Biochemist: The surface in question is one face of the BPL/LPL catalytic domain-containing protein, where the chain's first strand runs beside a helix. A nanobody covers it, mostly with its long CDR3, helped by CDR1, CDR2 and some framework. Both structures and outcomes here are model predictions, so experiments could show something different.
Target sequence: MIITTIKPYSLEEIKKLKEEFGLYIKTVIDIKKKICSAGMKLHFEGEQILISQESDQINIWGGGVDLQTKTIDFNAIINIRPRDNNRTNVIQDPKIQVEYEKLTKHFFKEIL
Starting nanobody sequence: EVQLVESGGGLVQPGGSLRLSCAASGRIGSNYIMGWYRQAPGKGRELVAGITSSGKSTGYADSVKGRFTISRDNAKNTLYLQMNSLRPEDTAVYYCAFYPILYYGDTTLTEVYWGQGTLVTVSS

Predicted structure:
């Protein structure tokens, strides 16, 4: 089950994500509208949900949360966009990476 | 509720092509995602490709990029998977998946509905 929201994930929602995906939860965030999708098998699924809800692709970035180490991952194949100077799966712009980290901490504040 | 019926599977030689279809009926709605999954014998089910209800955004697993193309016909509520340059490792039961987007205030939930599957065998 993919859970897309503008508010922090509850402990119950995080428990459901752990039951399905274990200790690594994929995330996709619209950094302008501050919307997070979590619990996809591919980052593409989270990106498509956000686009279907009128997010602009230029603002959508992917990563994840490692629940064991409590670290934030900035790797997603959806991040590869040469026209916007992101040539790898890692979020390369430091300003975007900082915003992604801040939002991830906000959405997962119950466990981060 | 949504019903999904896959077709177009069969036996094909390596390097060949097949086109899978998935006819969707019932409560389709306006906001959803569709996709193709596959399950090889003795393995878990994996995502192959997905597409939005608008048809404007698609995605593919790394193992099929450049060989498979997902598409939709909105008038027929039908999802397609064009499979080219098939390899023996593409042998699997292929499942159509439907992801309705359900709104609950500031949160949406997305659960998957499955078809019964269509078998694709790639063998010489």
């Amino acid at each position: 089950m993919i859970i897309t929201t503008i508010k922090p994930y509850s402990l119950e929602e995080i428990k459901k994500l752990k039951e399905e995906f274990g200790l690594y939860i994929k995330t996709v965030i619209d950094i302008k509208k501050k919307i997070c999708s979590a619990g996809m098998k591919l980052h593409f699924e989270g990106e498509q949900i956000l686009i279907s809800q009128e997010s602009d692709q230029i603002n959508i970035w992917g990563g994840g949360v490692d629940l064991q180490t409590k670290t934030i991952d900035f790797n997603a194949i959806i991040n590869i966009r040469p026209r916007d100077n992101n040539r790898t799966n890692v979020i390369q712009d430091p300003k975007i990476q900082v915003e992604y980290e801040k939002l991830t901490k906000h959405f997962f504040k119950e466990i981060l | 509720e949504v019903q999904l019926v896959e077709s177009g599977g069969g036996l094909v030689q390596p390097g060949g092509s097949l086109r899978l279809s998935c006819a969707a009926s019932g409560r389709i709605g306006s906001n959803y995602i569709m996709g193709w999954y596959r399950q090889a014998p003795g393995k878990g089910r994996e995502l192959v490709a997905g597409i939005t209800s608008s048809g404007k955004s698609t995605g593919y697993a790394d193992s099929v990029k450049g060989r498979f193309t997902i598409s939709r016909d909105n008038a027929k509520n039908t999802l397609y998977l064009q499979m080219n340059s098939l390899r023996p490792e593409d042998t699997a039961v292929y499942y159509c998946a439907f992801y309705p987007i359900l709104y609950y205030g500031d949160t949406t939930l997305t659960e998957v509905y499955w078809g019964q599957g269509t078998l694709v065998t790639v063998s010489s």
Residues are numbered sequentially along each chain. What holds the starting complex together?

Structural biologist: In the model, CDR3 lies along the target's first strand. Binder Asp106, Thr108 and Thr110 pair backbone to backbone with target Ile6, Thr4 and Ile2. Beside them, binder Tyr37 and Tyr99 hydrogen-bond to target Glu45, and binder Ile33 rests on target Gln48 and Ile49.

Biochemist: The first step joins two CDR3 mutations, Y99V + D106P. What is at stake?

Structural biologist: Tyr99 gives a hydrogen bond to target Glu45, and Asp106 has its backbone pairing and packing with target Ile6. Together the mutations are predicted to be strongly harmful, so the baseline stays as it was. The model finds no pose reliable enough to read new contacts from. A likely reason is that valine cannot replace tyrosine's hydrogen bond, while proline restricts a backbone that was pairing with the target; the two effects can't be separated here.

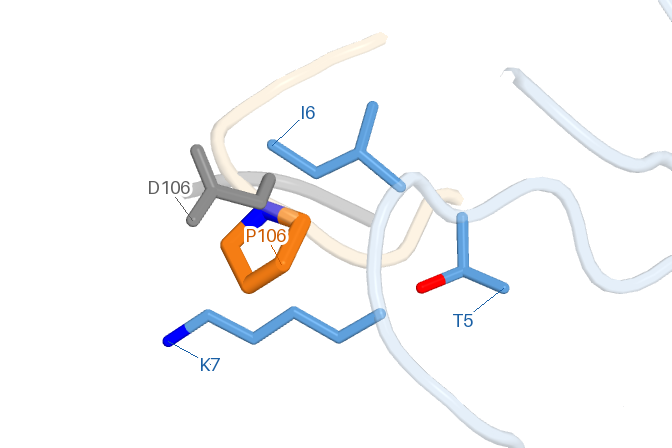
Close-up of D106P, with the old side chain in gray, the new one in orange and target Thr5, Ile6 and Lys7 in blue. The close-ups each come from a single predicted structure, whose polar contacts are dashed; some don't hold up in repeat predictions, and the text doesn't count them.

Biochemist: What about D106A by itself?

Structural biologist: The same aspartate contacts with target Ile6 are in play, but alanine restricts the backbone far less than proline. Predicted affinity still falls, though less drastically than in the previous step, and the baseline is kept. Again the pose is too uncertain to interpret. Alanine lacks aspartate's charge and some of its bulk, which may matter here.

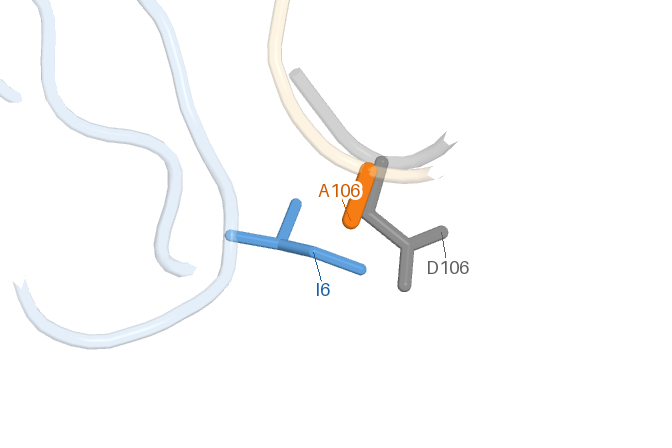
Close-up of D106A beside target Ile6.

Biochemist: Next come I101V + Y103F, also in CDR3. What do the original residues do?

Structural biologist: Ile101 makes only slight contact with target Ile49, Ser52 and Gln53, while Tyr103 packs against Gln53. The pair is predicted to be harmful, and neither mutation is carried forward. No dependable pose shows why. Valine is smaller than isoleucine, and phenylalanine lacks tyrosine's hydroxyl, so lost reach or polarity near Gln53 is a plausible cause.

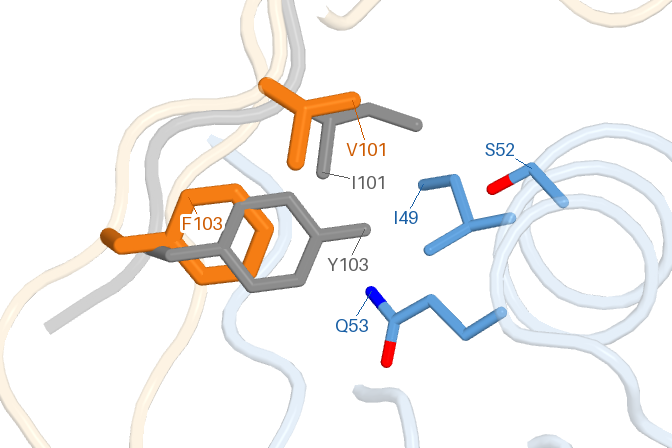
Close-up of I101V and Y103F with target Ile49, Ser52 and Gln53.

Biochemist: Now I33T + T52L, one mutation in CDR1 and one in CDR2?

Structural biologist: Ile33 packs on target Gln48 and Ile49; Thr52 just grazes Gln48. The modelled interface deteriorates badly, and the baseline is unchanged. With no trustworthy new pose, the best inference is that polar threonine is a poor substitute for isoleucine beside Ile49. The part played by T52L remains unknown.

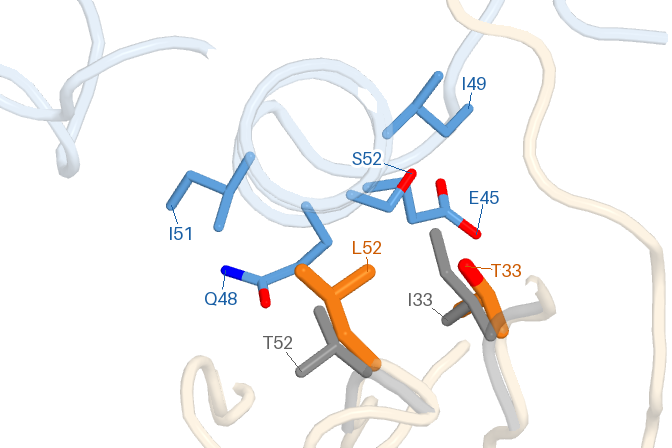
Close-up of I33T and T52L, laid onto the earlier design's pose, with target Glu45, Gln48, Ile49, Ile51 and Ser52.

Biochemist: T110Y puts a large aromatic ring in CDR3. What does the threonine do there?

Structural biologist: Its backbone pairs with target Ile2, and it packs on Ile49. The mutation brings a large predicted loss and is dropped. The model settles on no clear placement, but tyrosine is much bulkier than threonine and may crowd this closely paired stretch.

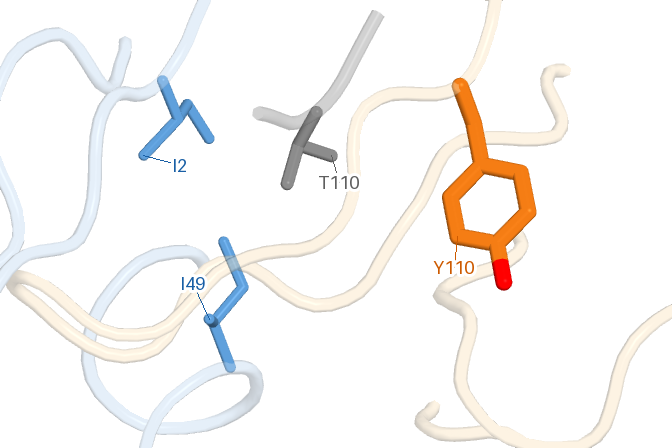
Close-up of T110Y, laid onto the earlier design's pose, with target Ile2 and Ile49.

Biochemist: G59R adds a long, charged side chain to CDR2. What is there beforehand?

Structural biologist: Gly59 only brushes target Phe44. The mutation is predicted to be highly beneficial, and Arg59 joins the baseline. It now packs on Phe44 and forms a salt bridge with target Glu47. Opposite charges meeting at a spot that was nearly empty probably account for the gain.

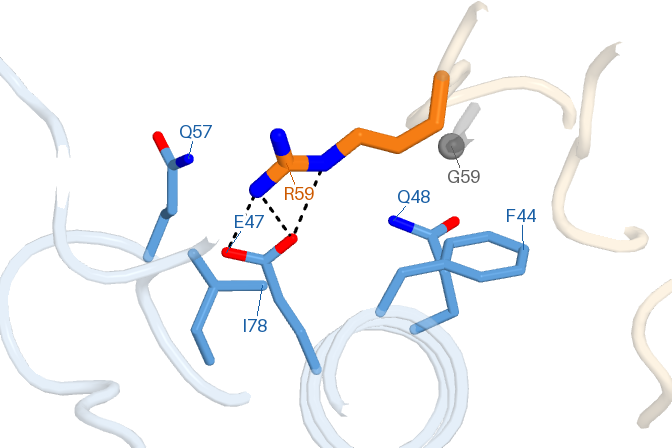
Close-up of G59R with target Phe44, Glu47, Gln48, Gln57 and Ile78.

Biochemist: With Arg59 in place, the next step is T52Y + Y99G. What do those positions contribute?

Structural biologist: Thr52 packs on target Gln48, and Tyr99 both packs on Glu45 and hydrogen-bonds to it. Predicted affinity falls sharply, so both mutations are left out. No new contacts can be read with confidence. Glycine has no side chain to replace what Tyr99 offers Glu45, though the bulk of Tyr52 could also contribute.

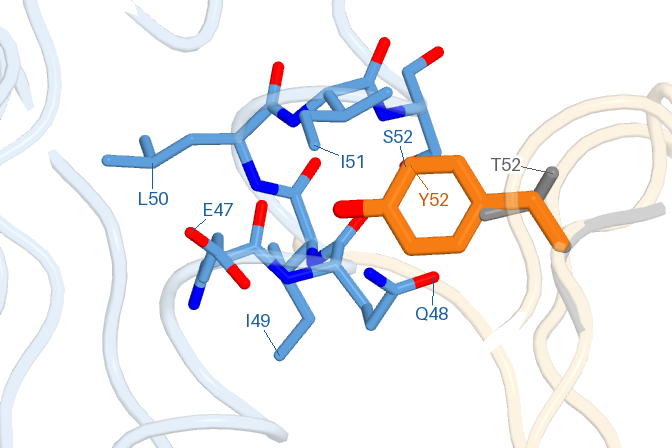
Close-up of T52Y, laid onto the earlier design's pose, with target Glu47 through Ser52.

Biochemist: And T108I, in the middle of the paired stretch?

Structural biologist: Thr108 pairs through its backbone with target Thr4, and also hydrogen-bonds to Gln53. The mutation is predicted to be neutral, so the baseline keeps threonine. Ile108 preserves the backbone pairing and packs on Gln53, while binder Tyr103 gains a hydrogen bond to that same glutamine. Asp106 loses a backbone hydrogen bond to target Thr5. These exchanges may roughly cancel.

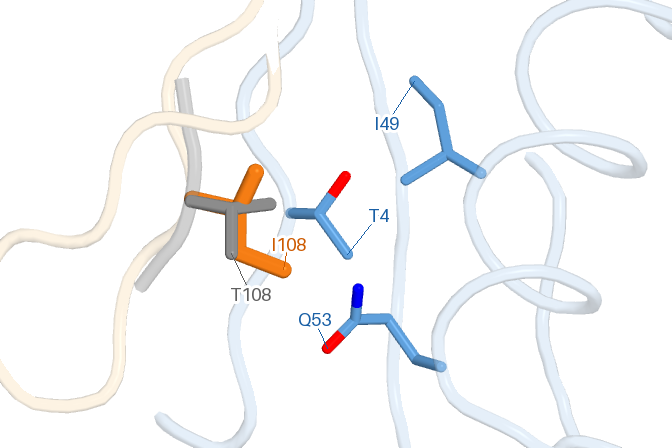
Close-up of T108I with target Thr4, Ile49 and Gln53.

Biochemist: I33V + K56R looks conservative on both counts. What are the old contacts?

Structural biologist: Ile33 packs on target Gln48 and Ile49, whereas Lys56 has no steady contact. The pair is predicted to be helpful, and both mutations enter the baseline. Yet Val33 touches the target only lightly, Arg56 finds no steady partner, and Tyr99 trades its hydrogen bond with Glu45 for packing on Ile49. These contacts don't explain the gain, and it can't be assigned to either mutation.

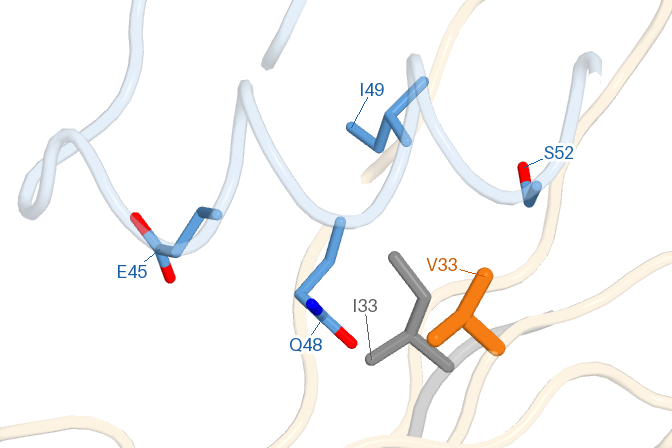
Close-up of I33V with target Glu45, Gln48, Ile49 and Ser52.

Biochemist: Then S57I + E111Y, in CDR2 and CDR3?

Structural biologist: Ser57 makes slight contact with target Ile51, and Glu111 packs on Met1. There is a large predicted loss, so the baseline holds. Locally little looks amiss: Ile57 packs on Ile51, and Tyr111 still packs on Met1. Elsewhere, however, binder Tyr37 and Glu46 lose their packing on target Phe44, and Trp114 loses Leu42. The larger side chains may disturb that framework edge, but which one matters is unclear.

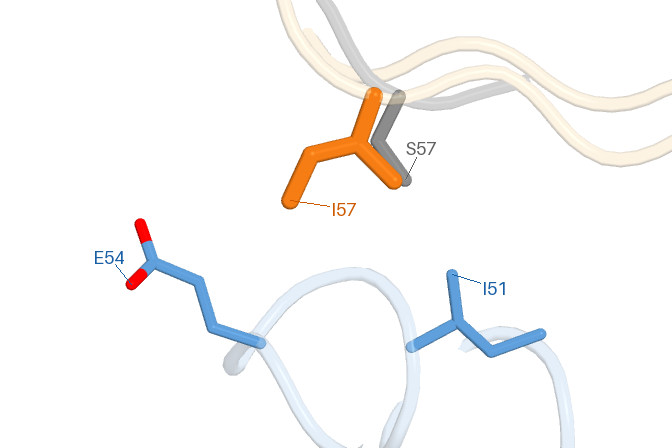
Close-up of S57I with target Ile51 and Glu54.

Biochemist: Y99D swaps an aromatic ring for a negative charge. What does it replace?

Structural biologist: In this baseline, Tyr99 packs on target Glu45 and Ile49. The mutation is predicted to be severely deleterious and is not kept. The pose is unresolved, but aspartate would bring a negative charge close to Glu45, which is also negative, and would give up the ring's packing surface.

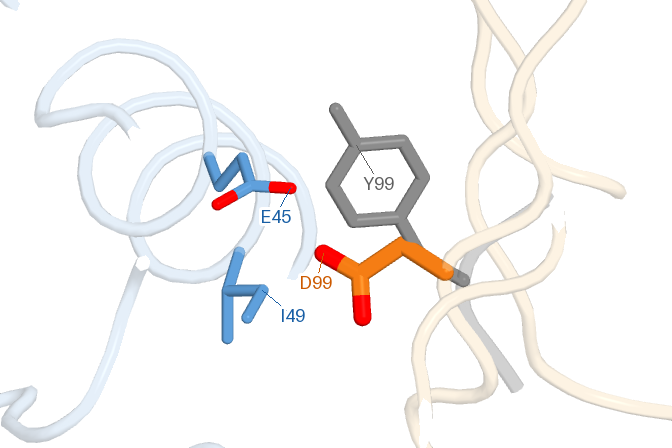
Close-up of Y99D, laid onto the earlier design's pose, with target Glu45 and Ile49.

Biochemist: A gentler change at that position arrives with a partner: Y99F + T107N. What does Thr107 do?

Structural biologist: It packs on target Thr5 and hydrogen-bonds to it, while Tyr99 still packs on Glu45 and Ile49. Together the mutations cause a steep predicted drop in affinity, and the baseline stands. Asn107 keeps its Thr5 contacts and adds a hydrogen bond to Glu13, but Phe99 now packs on Gln48 instead. Framework packing on Leu42 and Phe44 also shrinks. Losing tyrosine's hydroxyl near Glu45 may contribute, though the pairing prevents a firm verdict.

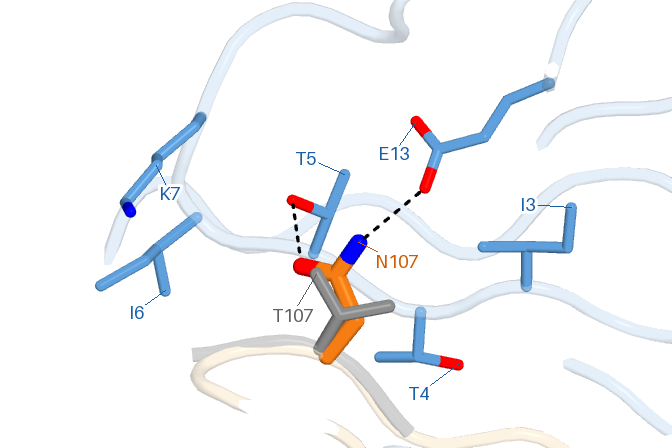
Close-up of T107N with target Ile3, Thr4, Thr5, Ile6, Lys7 and Glu13.

Biochemist: T108I returns, this time as I101L + T108I. What is the starting point?

Structural biologist: Ile101 only skims target Ser52 and Gln53; Thr108 has its backbone pairing with Thr4 and its hydrogen bond to Gln53. The modelled interface improves, and both mutations are carried forward. Leu101 packs on Ile49, Ile108 keeps the Thr4 pairing and packs on Gln53, and Tyr103 both packs on and hydrogen-bonds to Gln53. Greasy contact between Leu101 and Ile49 is a reasonable explanation. T108I alone was neutral, but in an earlier baseline, so the credit isn't settled.

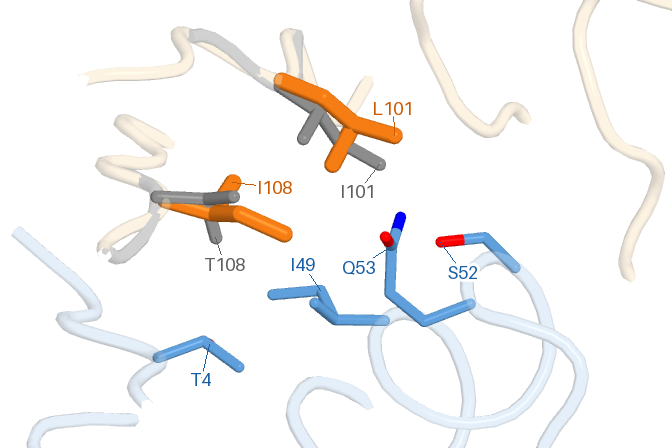
Close-up of I101L and T108I with target Thr4, Ile49, Ser52 and Gln53.

Biochemist: Does Y99D fare any differently in this new baseline?

Structural biologist: Here Tyr99 packs on target Glu45 alone. The mutation is again predicted to be very harmful, and tyrosine remains. There is still no clear pose, but the earlier inference fits: a negative charge is poorly suited to a place beside Glu45.

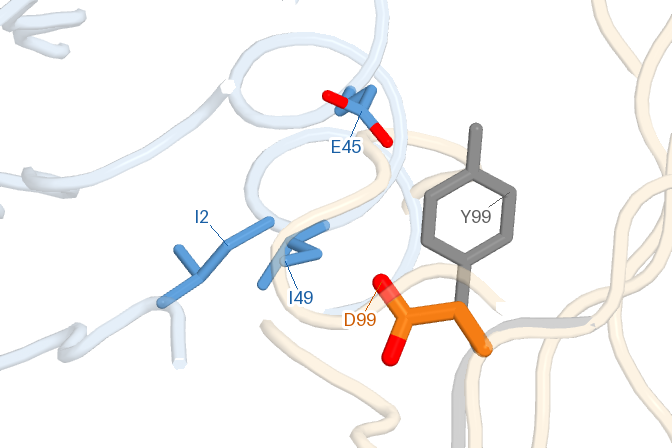
Close-up of Y99D, laid onto the earlier design's pose, with target Ile2, Glu45 and Ile49.

Biochemist: R59G would restore the original glycine. What would be given up?

Structural biologist: Arg59 has a salt bridge with target Glu47 and packs on Gln48 and Ile51. Even so, removing it is predicted to be beneficial, and Gly59 enters the baseline. Gly59 has no steady contact, but Arg56 now forms a salt bridge with Glu54 and a hydrogen bond to the backbone of Ser52, while Thr58 hydrogen-bonds to Gln48. Perhaps the two positively charged arginines were hindering each other, so that Arg56 engages better alone.

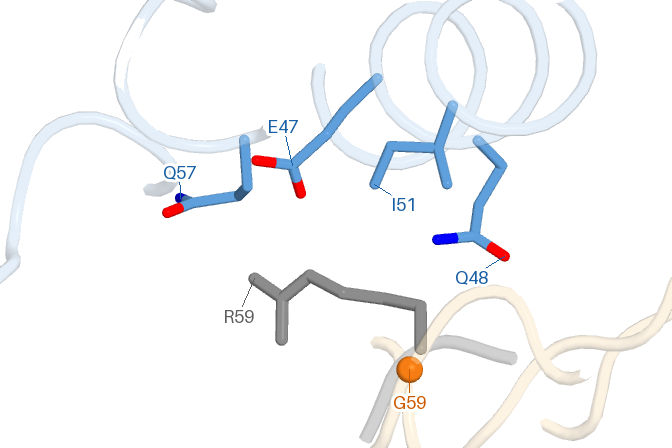
Close-up of R59G with target Glu47, Gln48, Ile51 and Gln57.

Biochemist: Finally, Y103K + V112L. What do the old residues hold?

Structural biologist: Tyr103 packs on and hydrogen-bonds to target Gln53, and Val112 packs on Ile2 and Glu45. The pair is predicted to be strongly deleterious, so the baseline remains. Neither Lys103 nor Leu112 keeps a steady contact, and framework packing on Leu42 and Phe44 is lost too. Lysine lacks tyrosine's aromatic ring, a likely part of the problem; leucine's share can't be isolated.

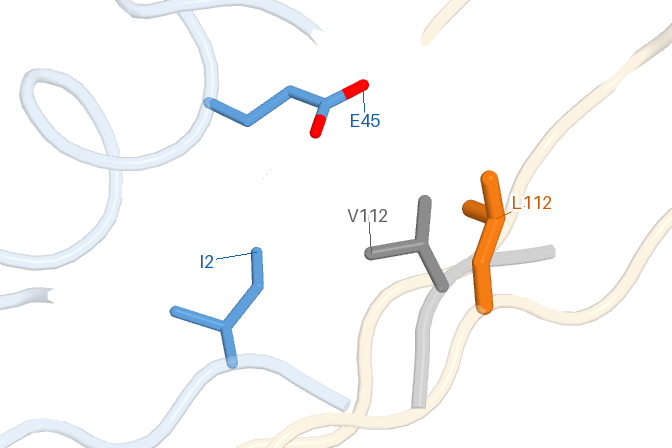
Close-up of V112L with target Ile2 and Glu45.

Biochemist: Which design comes out best overall?

Structural biologist: It is the baseline left by R59G, carrying I33V, K56R, I101L and T108I relative to the start. It is predicted to be far better than the starting nanobody.
Final nanobody sequence: EVQLVESGGGLVQPGGSLRLSCAASGRIGSNYVMGWYRQAPGKGRELVAGITSSGRSTGYADSVKGRFTISRDNAKNTLYLQMNSLRPEDTAVYYCAFYPLLYYGDTILTEVYWGQGTLVTVSS

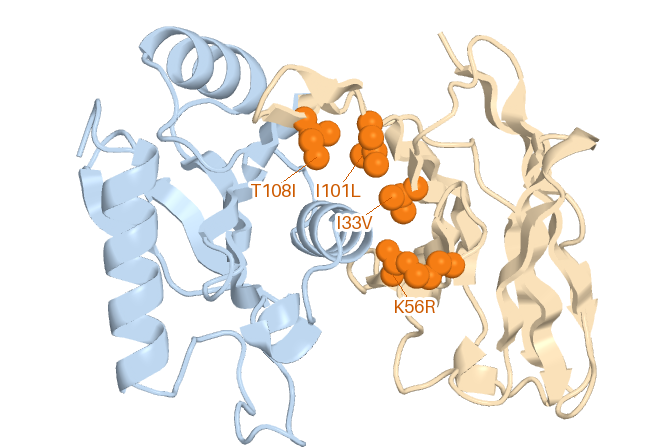
The whole final complex, with the target in pale blue, the binder in pale orange and the side chains that differ from the start as orange spheres.

Biochemist: So what does this target want from a binder?

Structural biologist: The predictions favor a CDR3 that pairs along the target's first strand, with binder 106, 108 and 110 as key positions. At 106, keep aspartate: alanine is predicted to hurt, and proline does badly alongside Y99V. In the final model, Asp106 also forms a salt bridge with target Lys7. Position 108 tolerates threonine or isoleucine, while 110 favors threonine over bulky tyrosine.

Tyrosine is the safest choice at 99, beside target Glu45. Aspartate fails there twice on its own; valine, glycine and phenylalanine fail only in combinations, so their share is less certain. Tyrosine also suits 103, next to Gln53, though its replacements were never tested alone. At 101, leucine offers greasy packing on Ile49.

In CDR2, one well-placed arginine reaching Glu54 or Glu47 looks useful, but Arg59 helps only until Arg56 is present and Leu101 and Ile108 are in place; its value depends on its surroundings. The predictions also favor preserving framework packing on Leu42 and Phe44, which shrinks in several of the failed combinations. Above all, avoid negative charge beside Glu45 and excess bulk along the paired strand.